The target is an aminoglycoside phosphotransferase domain-containing protein from leotiomyceta.

Target sequence: MEYVPGKTAGEWLDSIKNEDSPGRDSIYRQIAFALSELHRIPVPPESRPAAAGGGRIRHSLFDLQEAPRHYQNVTQLEDHLNLFLTITKRKHRVQDLSREPMVFCYSDVWLGNFTIDEDGRLTVIDFADSSILLSSFSKFVLLDWEKIKRDISALVKVPTTDGVDNTLALCTAAGPMVMGPSSFVTTGRRILGGEMEMKPV

Starting minibinder sequence: KLEEVFDLIAKVSRDPSNSDPYKELLKLLANMDNEDGFDIFEDGLDIFDDRDDINEEIVRIFMRILIILVRFMKRFRRRR

In silico complex, binder last:
Amino acid sequence: MEYVPGKTAGEWLDSIKNEDSPGRDSIYRQIAFALSELHRIPVPPESRPAAAGGGRIRHSLFDLQEAPRHYQNVTQLEDHLNLFLTITKRKHRVQDLSREPMVFCYSDVWLGNFTIDEDGRLTVIDFADSSILLSSFSKFVLLDWEKIKRDISALVKVPTTDGVDNTLALCTAAGPMVMGPSSFVTTGRRILGGEMEMKPV
Amino acid sequence: KLEEVFDLIAKVSRDPSNSDPYKELLKLLANMDNEDGFDIFEDGLDIFDDRDDINEEIVRIFMRILIILVRFMKRFRRRR
């Protein structure tokens, strides 16, 4: 990664003592704008859910920030999540996931990943945990407002499809995902006959 | 202390615009272990699923509480 001049958003916020100041609001609006612009990056039609670089999904829902298998399409991901929700006795289900817009999903939202230079230009500096995913995965990430010390979910534009929102289902899966991630690995093997990508293990 | 967390979750569900129960919940979570956090996650979800008065704001607040609990549970795993 090239050196990016400027201070992190966290460093800038530390220098502004008034919690309600226009300067603090401006920093959060810039973060929200940057995240909104990432959602506008064109995603090729027929993209599969995957890391931005083409590997297994990178996202904070999954143990160690990584899904345990490759998915050939959105249906495999949905079926895997729903089998996991079933065996962990959740009442909620992922529905119509393929109808959600696919977005460039930036999962590592914390103050150290945004730099602001002397000209006021904000740069996002770490894409290691970025994936091509359905839009509710971006809504899920924004729920963890503690990492940036303010809830900006209302400021970030996330593409949506009317009548389709799987964010709650993802939230209900998150607890069991922390406590028993091996169950998610096991259920992944059962999807579509248990086929795995060419590099299992 | 689990009773106290349930009371805070109920207060948040009843009045999502009030940030004070959120702040108290965060303080309680800082003093709990991983297994306690998951028990609260499970019980909170049961309470939420039994409510008849769910609206978008209540759902949004509840999802945030769940994710805070998940974040807390992950802290123990990182210590290992």

Every verdict on binding here is computed from predicted structures, so neither structures nor outcomes are measured.

## Round 1: Leu26 to Lys

Problem: Leu26, in the binder's second helix, rests against the target's Trp145. What happens if it becomes Lys?

Solution: The change is computed to be strongly unfavorable, and the starting design stays. The variant has no reliable placement on the target. Lysine probably makes a poorer partner for the tryptophan ring than the compact, nonpolar leucine.

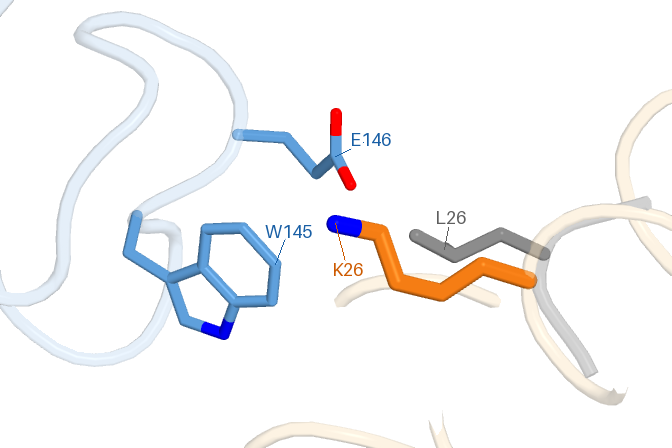
Leu26 to Lys, overlaid on the earlier pose, with the old side chain gray, the new one orange and the target's Trp145 and Glu146 blue. Dashes in these pictures mark polar contacts in a single prediction; the description keeps to bonds found in a majority of the models.

## Round 2: Asp46 to Glu

Problem: Asp46, in the binder's third helix, has no consistent contact with the target. How does Glu, with the same charge and one more methylene, compare?

Solution: Predicted affinity is far lower, so Asp46 remains. No trustworthy complex emerges, and the contacts do not explain why so modest a change costs so much.

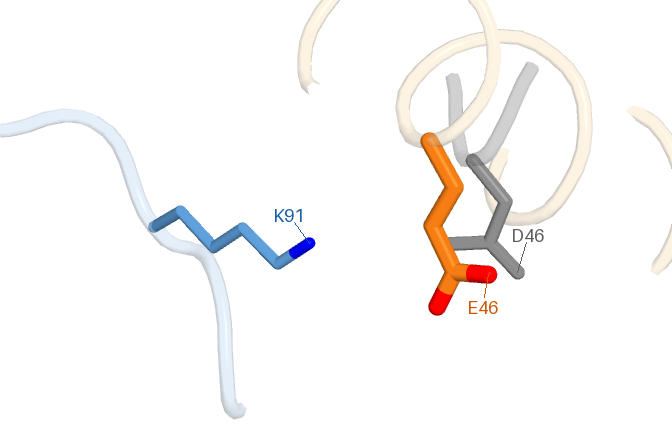
Asp46 to Glu, shown with the target's Lys91.

## Round 3: Phe62 to Leu

Problem: The binder's Phe62, in its fourth helix, makes no lasting contact with the target. What follows from changing it to Leu?

Solution: The calculation disfavors the change, and it is dropped. Leu62 also stays off the target, but other contacts shift: binder Phe41, for example, replaces binder Phe38 against the target's Pro176. The ring may help set how the binder's helices fit together.

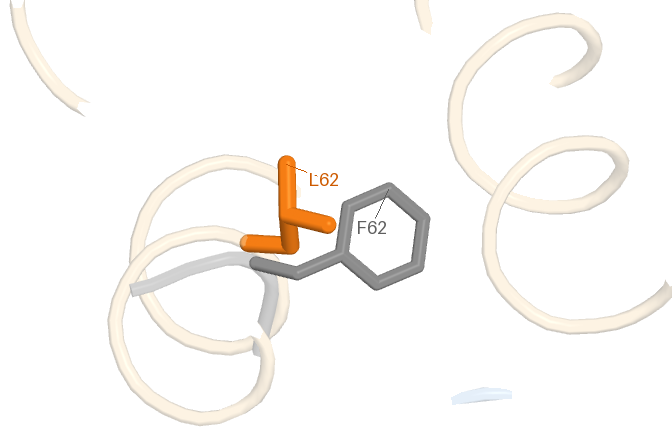
Phe62 to Leu in the binder, with no target residue near enough to draw.

## Round 4: Met73 to Gln

Problem: Met73, in the binder's fourth helix, lies against the target's Met179. What does Gln, similar in length but polar, do here?

Solution: It is predicted to be very harmful, and Met73 is kept. The binder no longer settles into a credible pose. An amide seeks hydrogen bonds, which the target's greasy methionine is probably ill suited to supply.

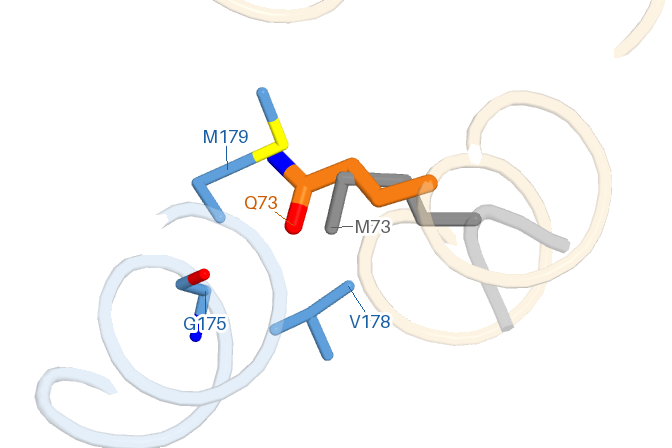
Met73 to Gln, with the target's Gly175, Val178 and Met179.

## Round 5: Arg64 to His

Problem: Arg64, in the binder's fourth helix, touches the target's Leu143, forms a salt bridge with its Asp151 and hydrogen bonds to its Ser153. How does His fare in its place?

Solution: Predicted affinity is higher, making this the best design so far. His64 hydrogen bonds to the target's Leu143 backbone and to Trp145, and nestles against Trp145 and Glu146. Binder Arg60 also gains contact with that tryptophan. A short ring that can both pack and hydrogen bond seems to suit this patch better than a long, flexible cation.

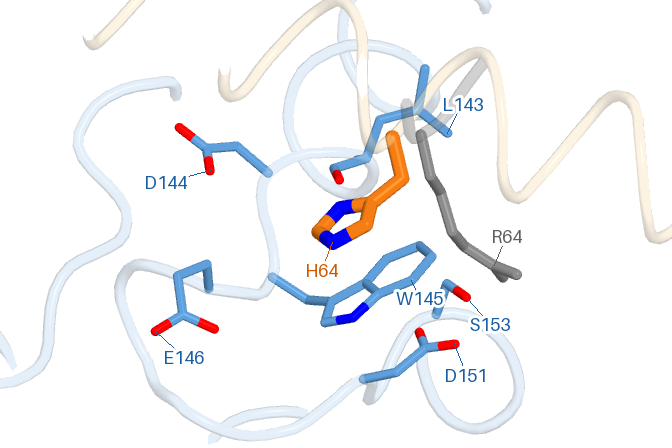
Arg64 to His, with the target's Leu143, Trp145, Glu146, Asp151 and Ser153.

## Round 6: Arg71 to Tyr

Problem: In the design carrying His64, Arg71 of the fourth helix forms a salt bridge with the target's Asp144 and touches its Lys147. What is the effect of changing Arg71 to Tyr?

Solution: The calculation heavily disfavors it, so Arg71 stays. The variant's position on the target is uncertain. A neutral, rigid ring cannot replace the charge pairing with the aspartate, which is the likely cause.

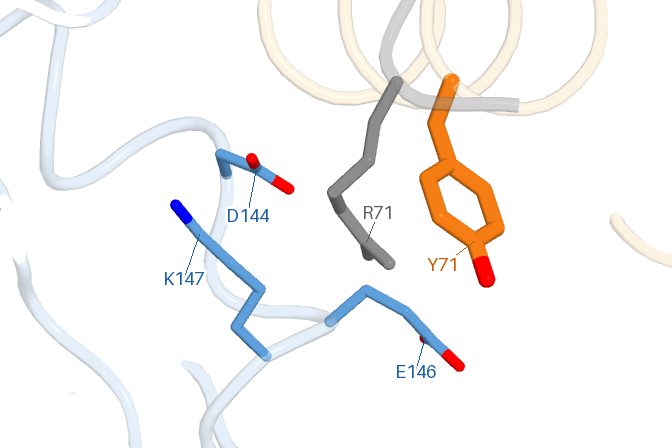
Arg71 to Tyr, beside the target's Asp144, Glu146 and Lys147.

## Round 7: Arg77 to Pro

Problem: Arg77, late in the binder's fourth helix, makes a salt bridge with the target's Asp63 and a hydrogen bond to its Val178 backbone. What if it becomes Pro?

Solution: This is computed to be unfavorable and is not kept. Pro77 has no regular partner on the target. Losing the polar links probably matters, and proline, which lacks a backbone NH, may also fray the helix end.

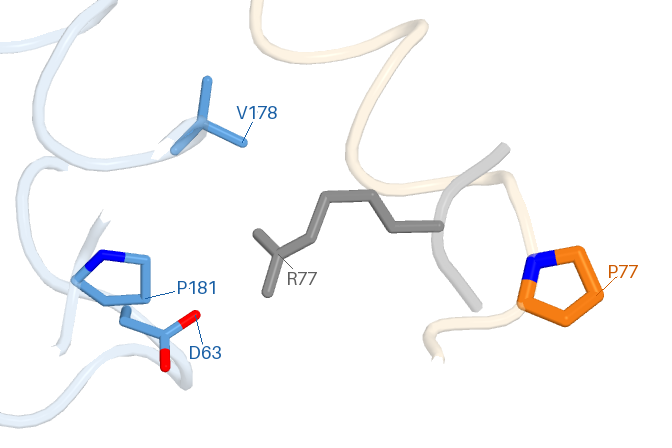
Arg77 to Pro, with the target's Asp63, Val178 and Pro181.

## Round 8: Phe41 to Ile

Problem: Phe41, in the binder's third helix, lies over the target's Gly175 and Pro176. How does the smaller, branched Ile compare?

Solution: The change is strongly favored by the calculation and joins His64 in the best design so far. Ile41 still meets the target's Gly175 and trades Pro176 for Met179. Further along, the backbone of binder Phe48 gains a hydrogen bond to the target's His92, while binder Asp49 loses one. A compact nonpolar group may let the whole helix seat more comfortably.

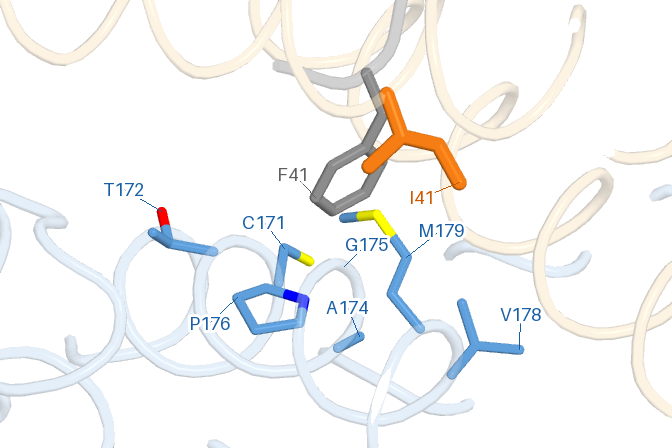
Phe41 to Ile, with target residues including Gly175, Pro176 and Met179.

## Round 9: Ile41 to His

Problem: The binder's Ile41 now contacts the target's Gly175 and Met179. What does His do at this position?

Solution: Predicted affinity is much lower, and Ile41 is retained. No dependable bound arrangement is found. Histidine brings back a flat ring and adds polarity, both plausibly a poor match for this close, nonpolar surface.

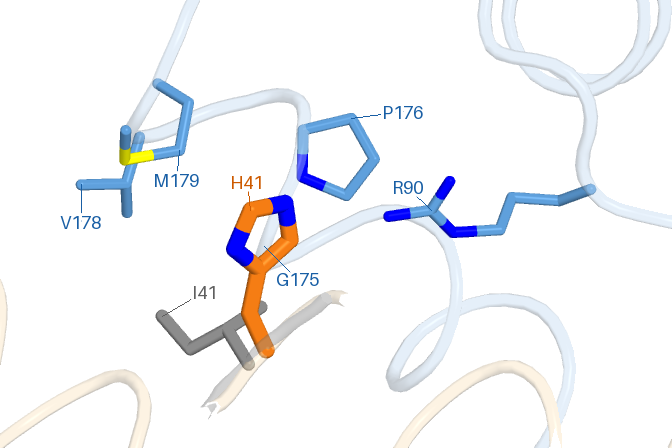
Ile41 to His, with the target's Arg90, Gly175, Pro176, Val178 and Met179.

## Round 10: Phe62 to Leu

Problem: With His64 and Ile41 in place, the binder's Phe62 still has no regular target partner. How does changing it to Leu play out in this setting?

Solution: It is predicted to be very harmful, and Phe62 stays. Leu62 does not engage the target either, but binder His64 loses its hydrogen bond to the target's Trp145, and binder Arg60 leaves that ring. As in round 3, the phenylalanine appears to support the interface indirectly.

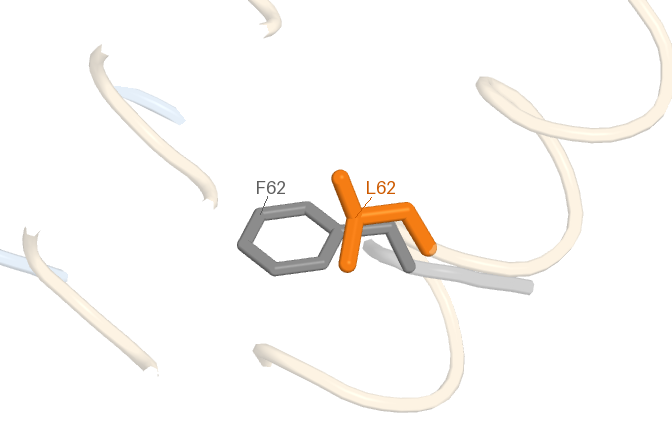
Phe62 to Leu in the binder, with no target residue within drawing range.

## Round 11: Asp49 to His

Problem: Asp49, in the binder's third helix, sits against a target loop, forming a salt bridge with Arg90 and a hydrogen bond to the Lys91 backbone. What comes of changing it to His?

Solution: The change is computed to be highly unfavorable and is set aside. His49 lies against the target's His92 and Leu168 instead, and binder Leu45 loses its packing with the target's Arg90 and Thr172. The negative charge probably anchors this helix to the basic loop.

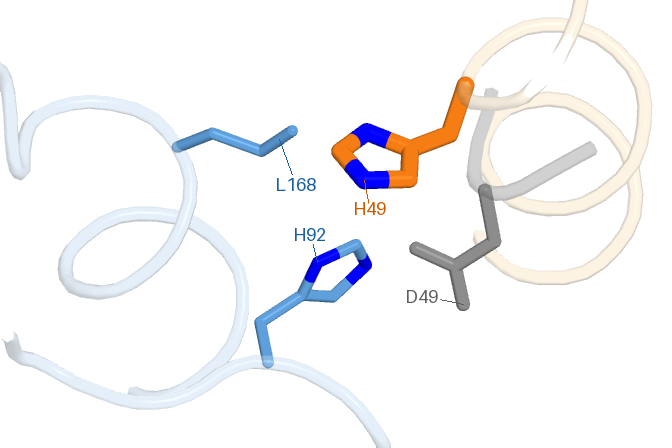
Asp49 to His, with the old binder overlaid on the new pose beside the target's His92 and Leu168.

## Round 12: His64 to Arg

Problem: The binder's His64 hydrogen bonds to the target's Leu143 backbone and Trp145, and touches its Glu146. What happens if Arg returns, now that the binder carries Ile41?

Solution: The calculation strongly disfavors the reversal, so His64 remains. Arg64 regains its links to the target's Asp151 and Ser153 and touches Leu143 and Trp145. Meanwhile, binder Arg60 loses its own hold on the target's Asp151 and Trp145. The arginines may compete for the same partners, whereas histidine leaves room for its neighbor.

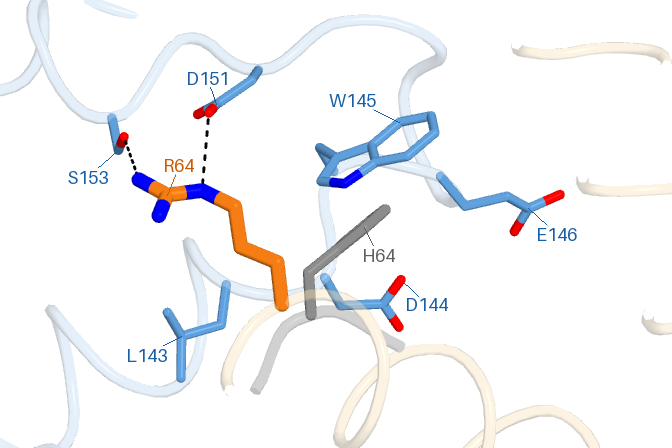
His64 to Arg, with the target's Leu143, Trp145, Glu146, Asp151 and Ser153.

## Round 13: Met63 to Glu

Problem: Met63, in the binder's fourth helix, sits among the target's Leu143, Thr167, Leu168 and Cys171. How does Glu do there?

Solution: Predicted affinity is far lower, and Met63 is kept. The binder cannot be placed with any certainty. Burying a carboxylate in this largely nonpolar patch would strip away its water with little in return, which likely accounts for the result.

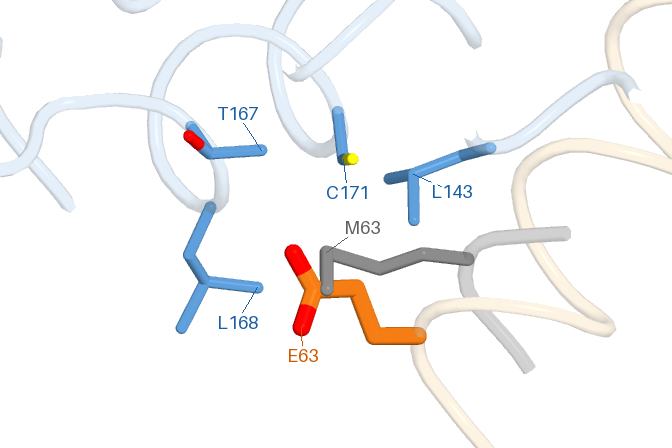
Met63 to Glu, with the target's Leu143, Thr167, Leu168 and Cys171.

## Round 14: Lys23 to Ala

Problem: Lys23, in the binder's second helix, only grazes the target's Glu19. What does shortening it to Ala do?

Solution: The change is predicted to be very harmful and is discarded. Ala23 has no consistent target contact, and binder Lys74 replaces binder Met73 against the target's Val178. These small shifts do not explain so large an effect, though longer-range charge attraction could contribute.

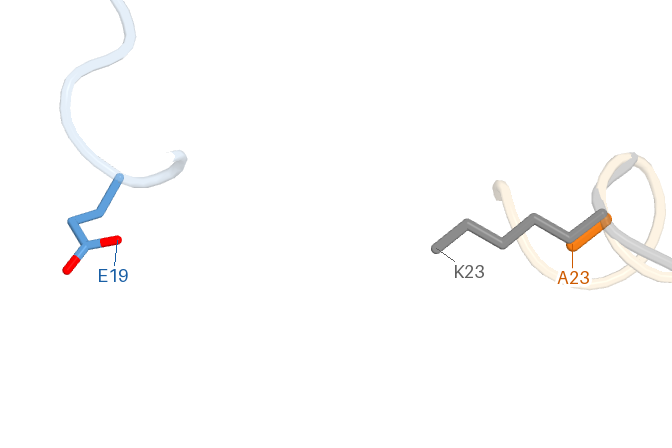
Lys23 to Ala, shown with the target's Glu19.

## Round 15: Ile67 to Val

Problem: Ile67, in the binder's fourth helix, presses against the target's Phe140, Leu143, Asp144 and Cys171. What is the result of changing it to Val, one carbon smaller?

Solution: This is predicted to be harmless but brings no clear gain, so the best design so far keeps Ile67. Val67 holds the same partners except the target's Cys171, which binder Leu66 now touches. Similar branching and the neighbor's help probably make up for the missing carbon.

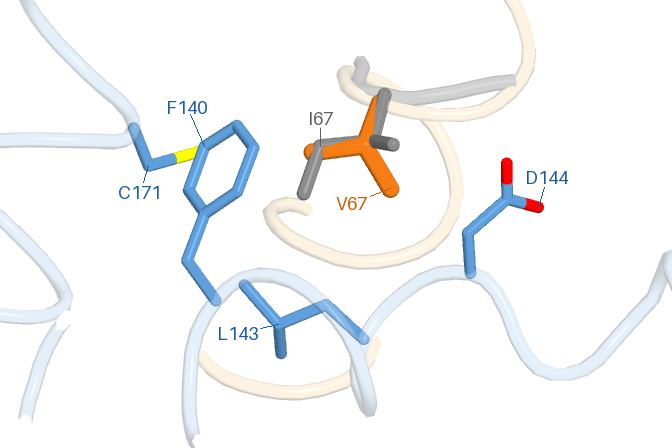
Ile67 to Val, with the target's Phe140, Leu143, Asp144 and Cys171.

## Round 16: Met63 to Ser

Problem: The binder's Met63 spans the target's Leu143, Thr167, Leu168 and Cys171. How does a small, uncharged Ser compare?

Solution: Ser is computed to be strongly unfavorable, and Met63 again stays. Ser63 reaches only the target's Leu143, although binder Val59 and Leu66 pick up some of the abandoned contacts. Together with round 13, this suggests that the site needs a side chain both long and nonpolar.

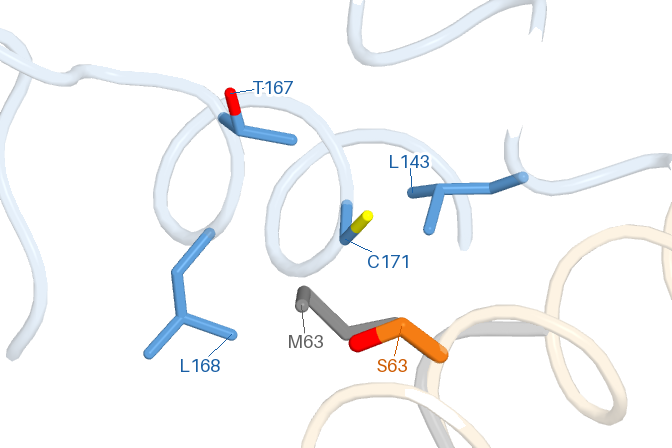
Met63 to Ser, with the target's Leu143, Thr167, Leu168 and Cys171.

## Round 17: Asp49 to Ser

Problem: The binder's Asp49 pairs with the target's Arg90 and hydrogen bonds to its Lys91 backbone. What if it becomes Ser, which is also short and polar?

Solution: Predicted affinity is lower, so Asp49 is retained. Ser49 leaves the loop for the target's Leu168, and binder Leu45 shifts much as it does in round 11. Neither His nor Ser keeps the salt bridge, which points to the charge as the important feature.

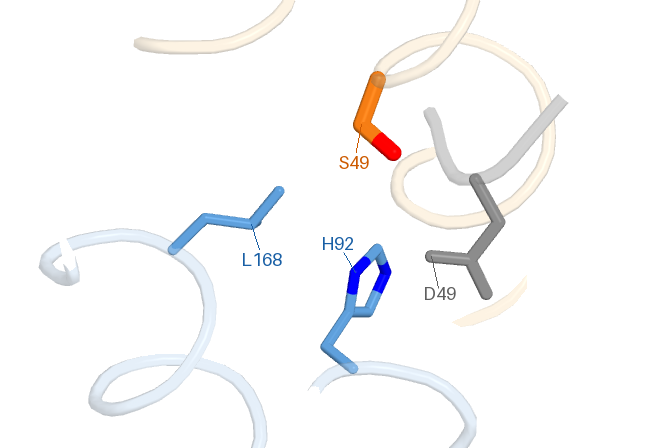
Asp49 to Ser, with the old binder overlaid on the new pose beside the target's His92 and Leu168.

## Round 18: Lys74 to Glu

Problem: Lys74, in the binder's fourth helix, hydrogen bonds to the target's backbone at Ser60 and Phe62. What follows from changing it to Glu?

Solution: The calculation sharply disfavors the change, and Lys74 stays. No convincing complex is predicted. Lysine can donate hydrogen bonds to backbone carbonyls, whereas glutamate would probably repel them, along with the target's nearby Asp63.

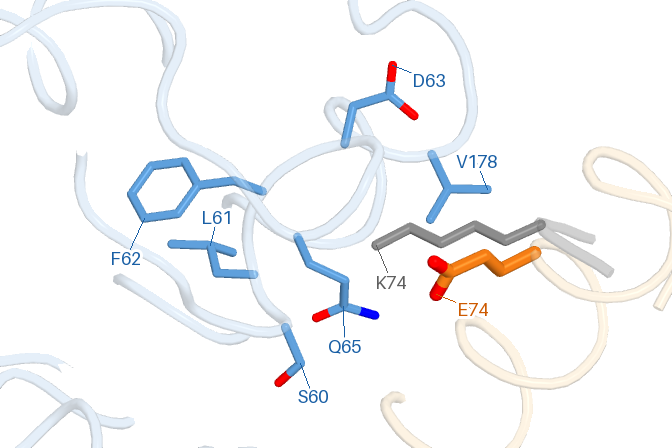
Lys74 to Glu, with target residues including Ser60, Leu61, Phe62 and Asp63.

## What the predictions favor

The best design overall carries Arg64 to His and Phe41 to Ile. Its predicted affinity is far higher than that of the starting design, and its interface is modelled with confidence.

Final sequence: KLEEVFDLIAKVSRDPSNSDPYKELLKLLANMDNEDGFDIIEDGLDIFDDRDDINEEIVRIFMHILIILVRFMKRFRRRR

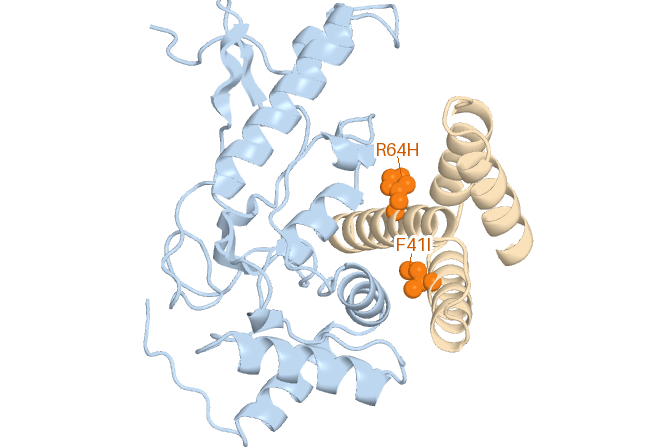
The whole final complex, with the target pale blue, the binder pale orange and the changed side chains, Ile41 and His64, as orange spheres.

The predictions favor a nonpolar center built on the binder's third and fourth helices. Position 63 needs a long hydrophobic side chain such as Met to reach the target's Leu143, Leu168 and Cys171, while position 67 accepts Ile or Val. At position 41, Ile suits the surface around the target's Gly175 better than Phe or His. Binder Leu26 and Met73 are preferred to the charged or polar replacements tried.

Around that center, the calculation favors well-matched polar groups. Binder His64 fits the target's Leu143 backbone and Trp145, apparently leaving the target's Asp151 to binder Arg60. An acidic residue at binder position 49 holds the target's Arg90 and Lys91 loop. The binder's basic Arg71, Lys74 and Arg77 meet, respectively, the target's Asp144, its backbone at Ser60 and Phe62, and its Asp63.

The predictions argue against putting polar groups on the nonpolar patches, removing or reversing the charges at binder positions 49, 71, 74 and 77, and restoring Arg at position 64. They also favor keeping the binder's Lys23, Asp46 and Phe62: each has little or no target contact when it is changed, yet each change lowers predicted affinity.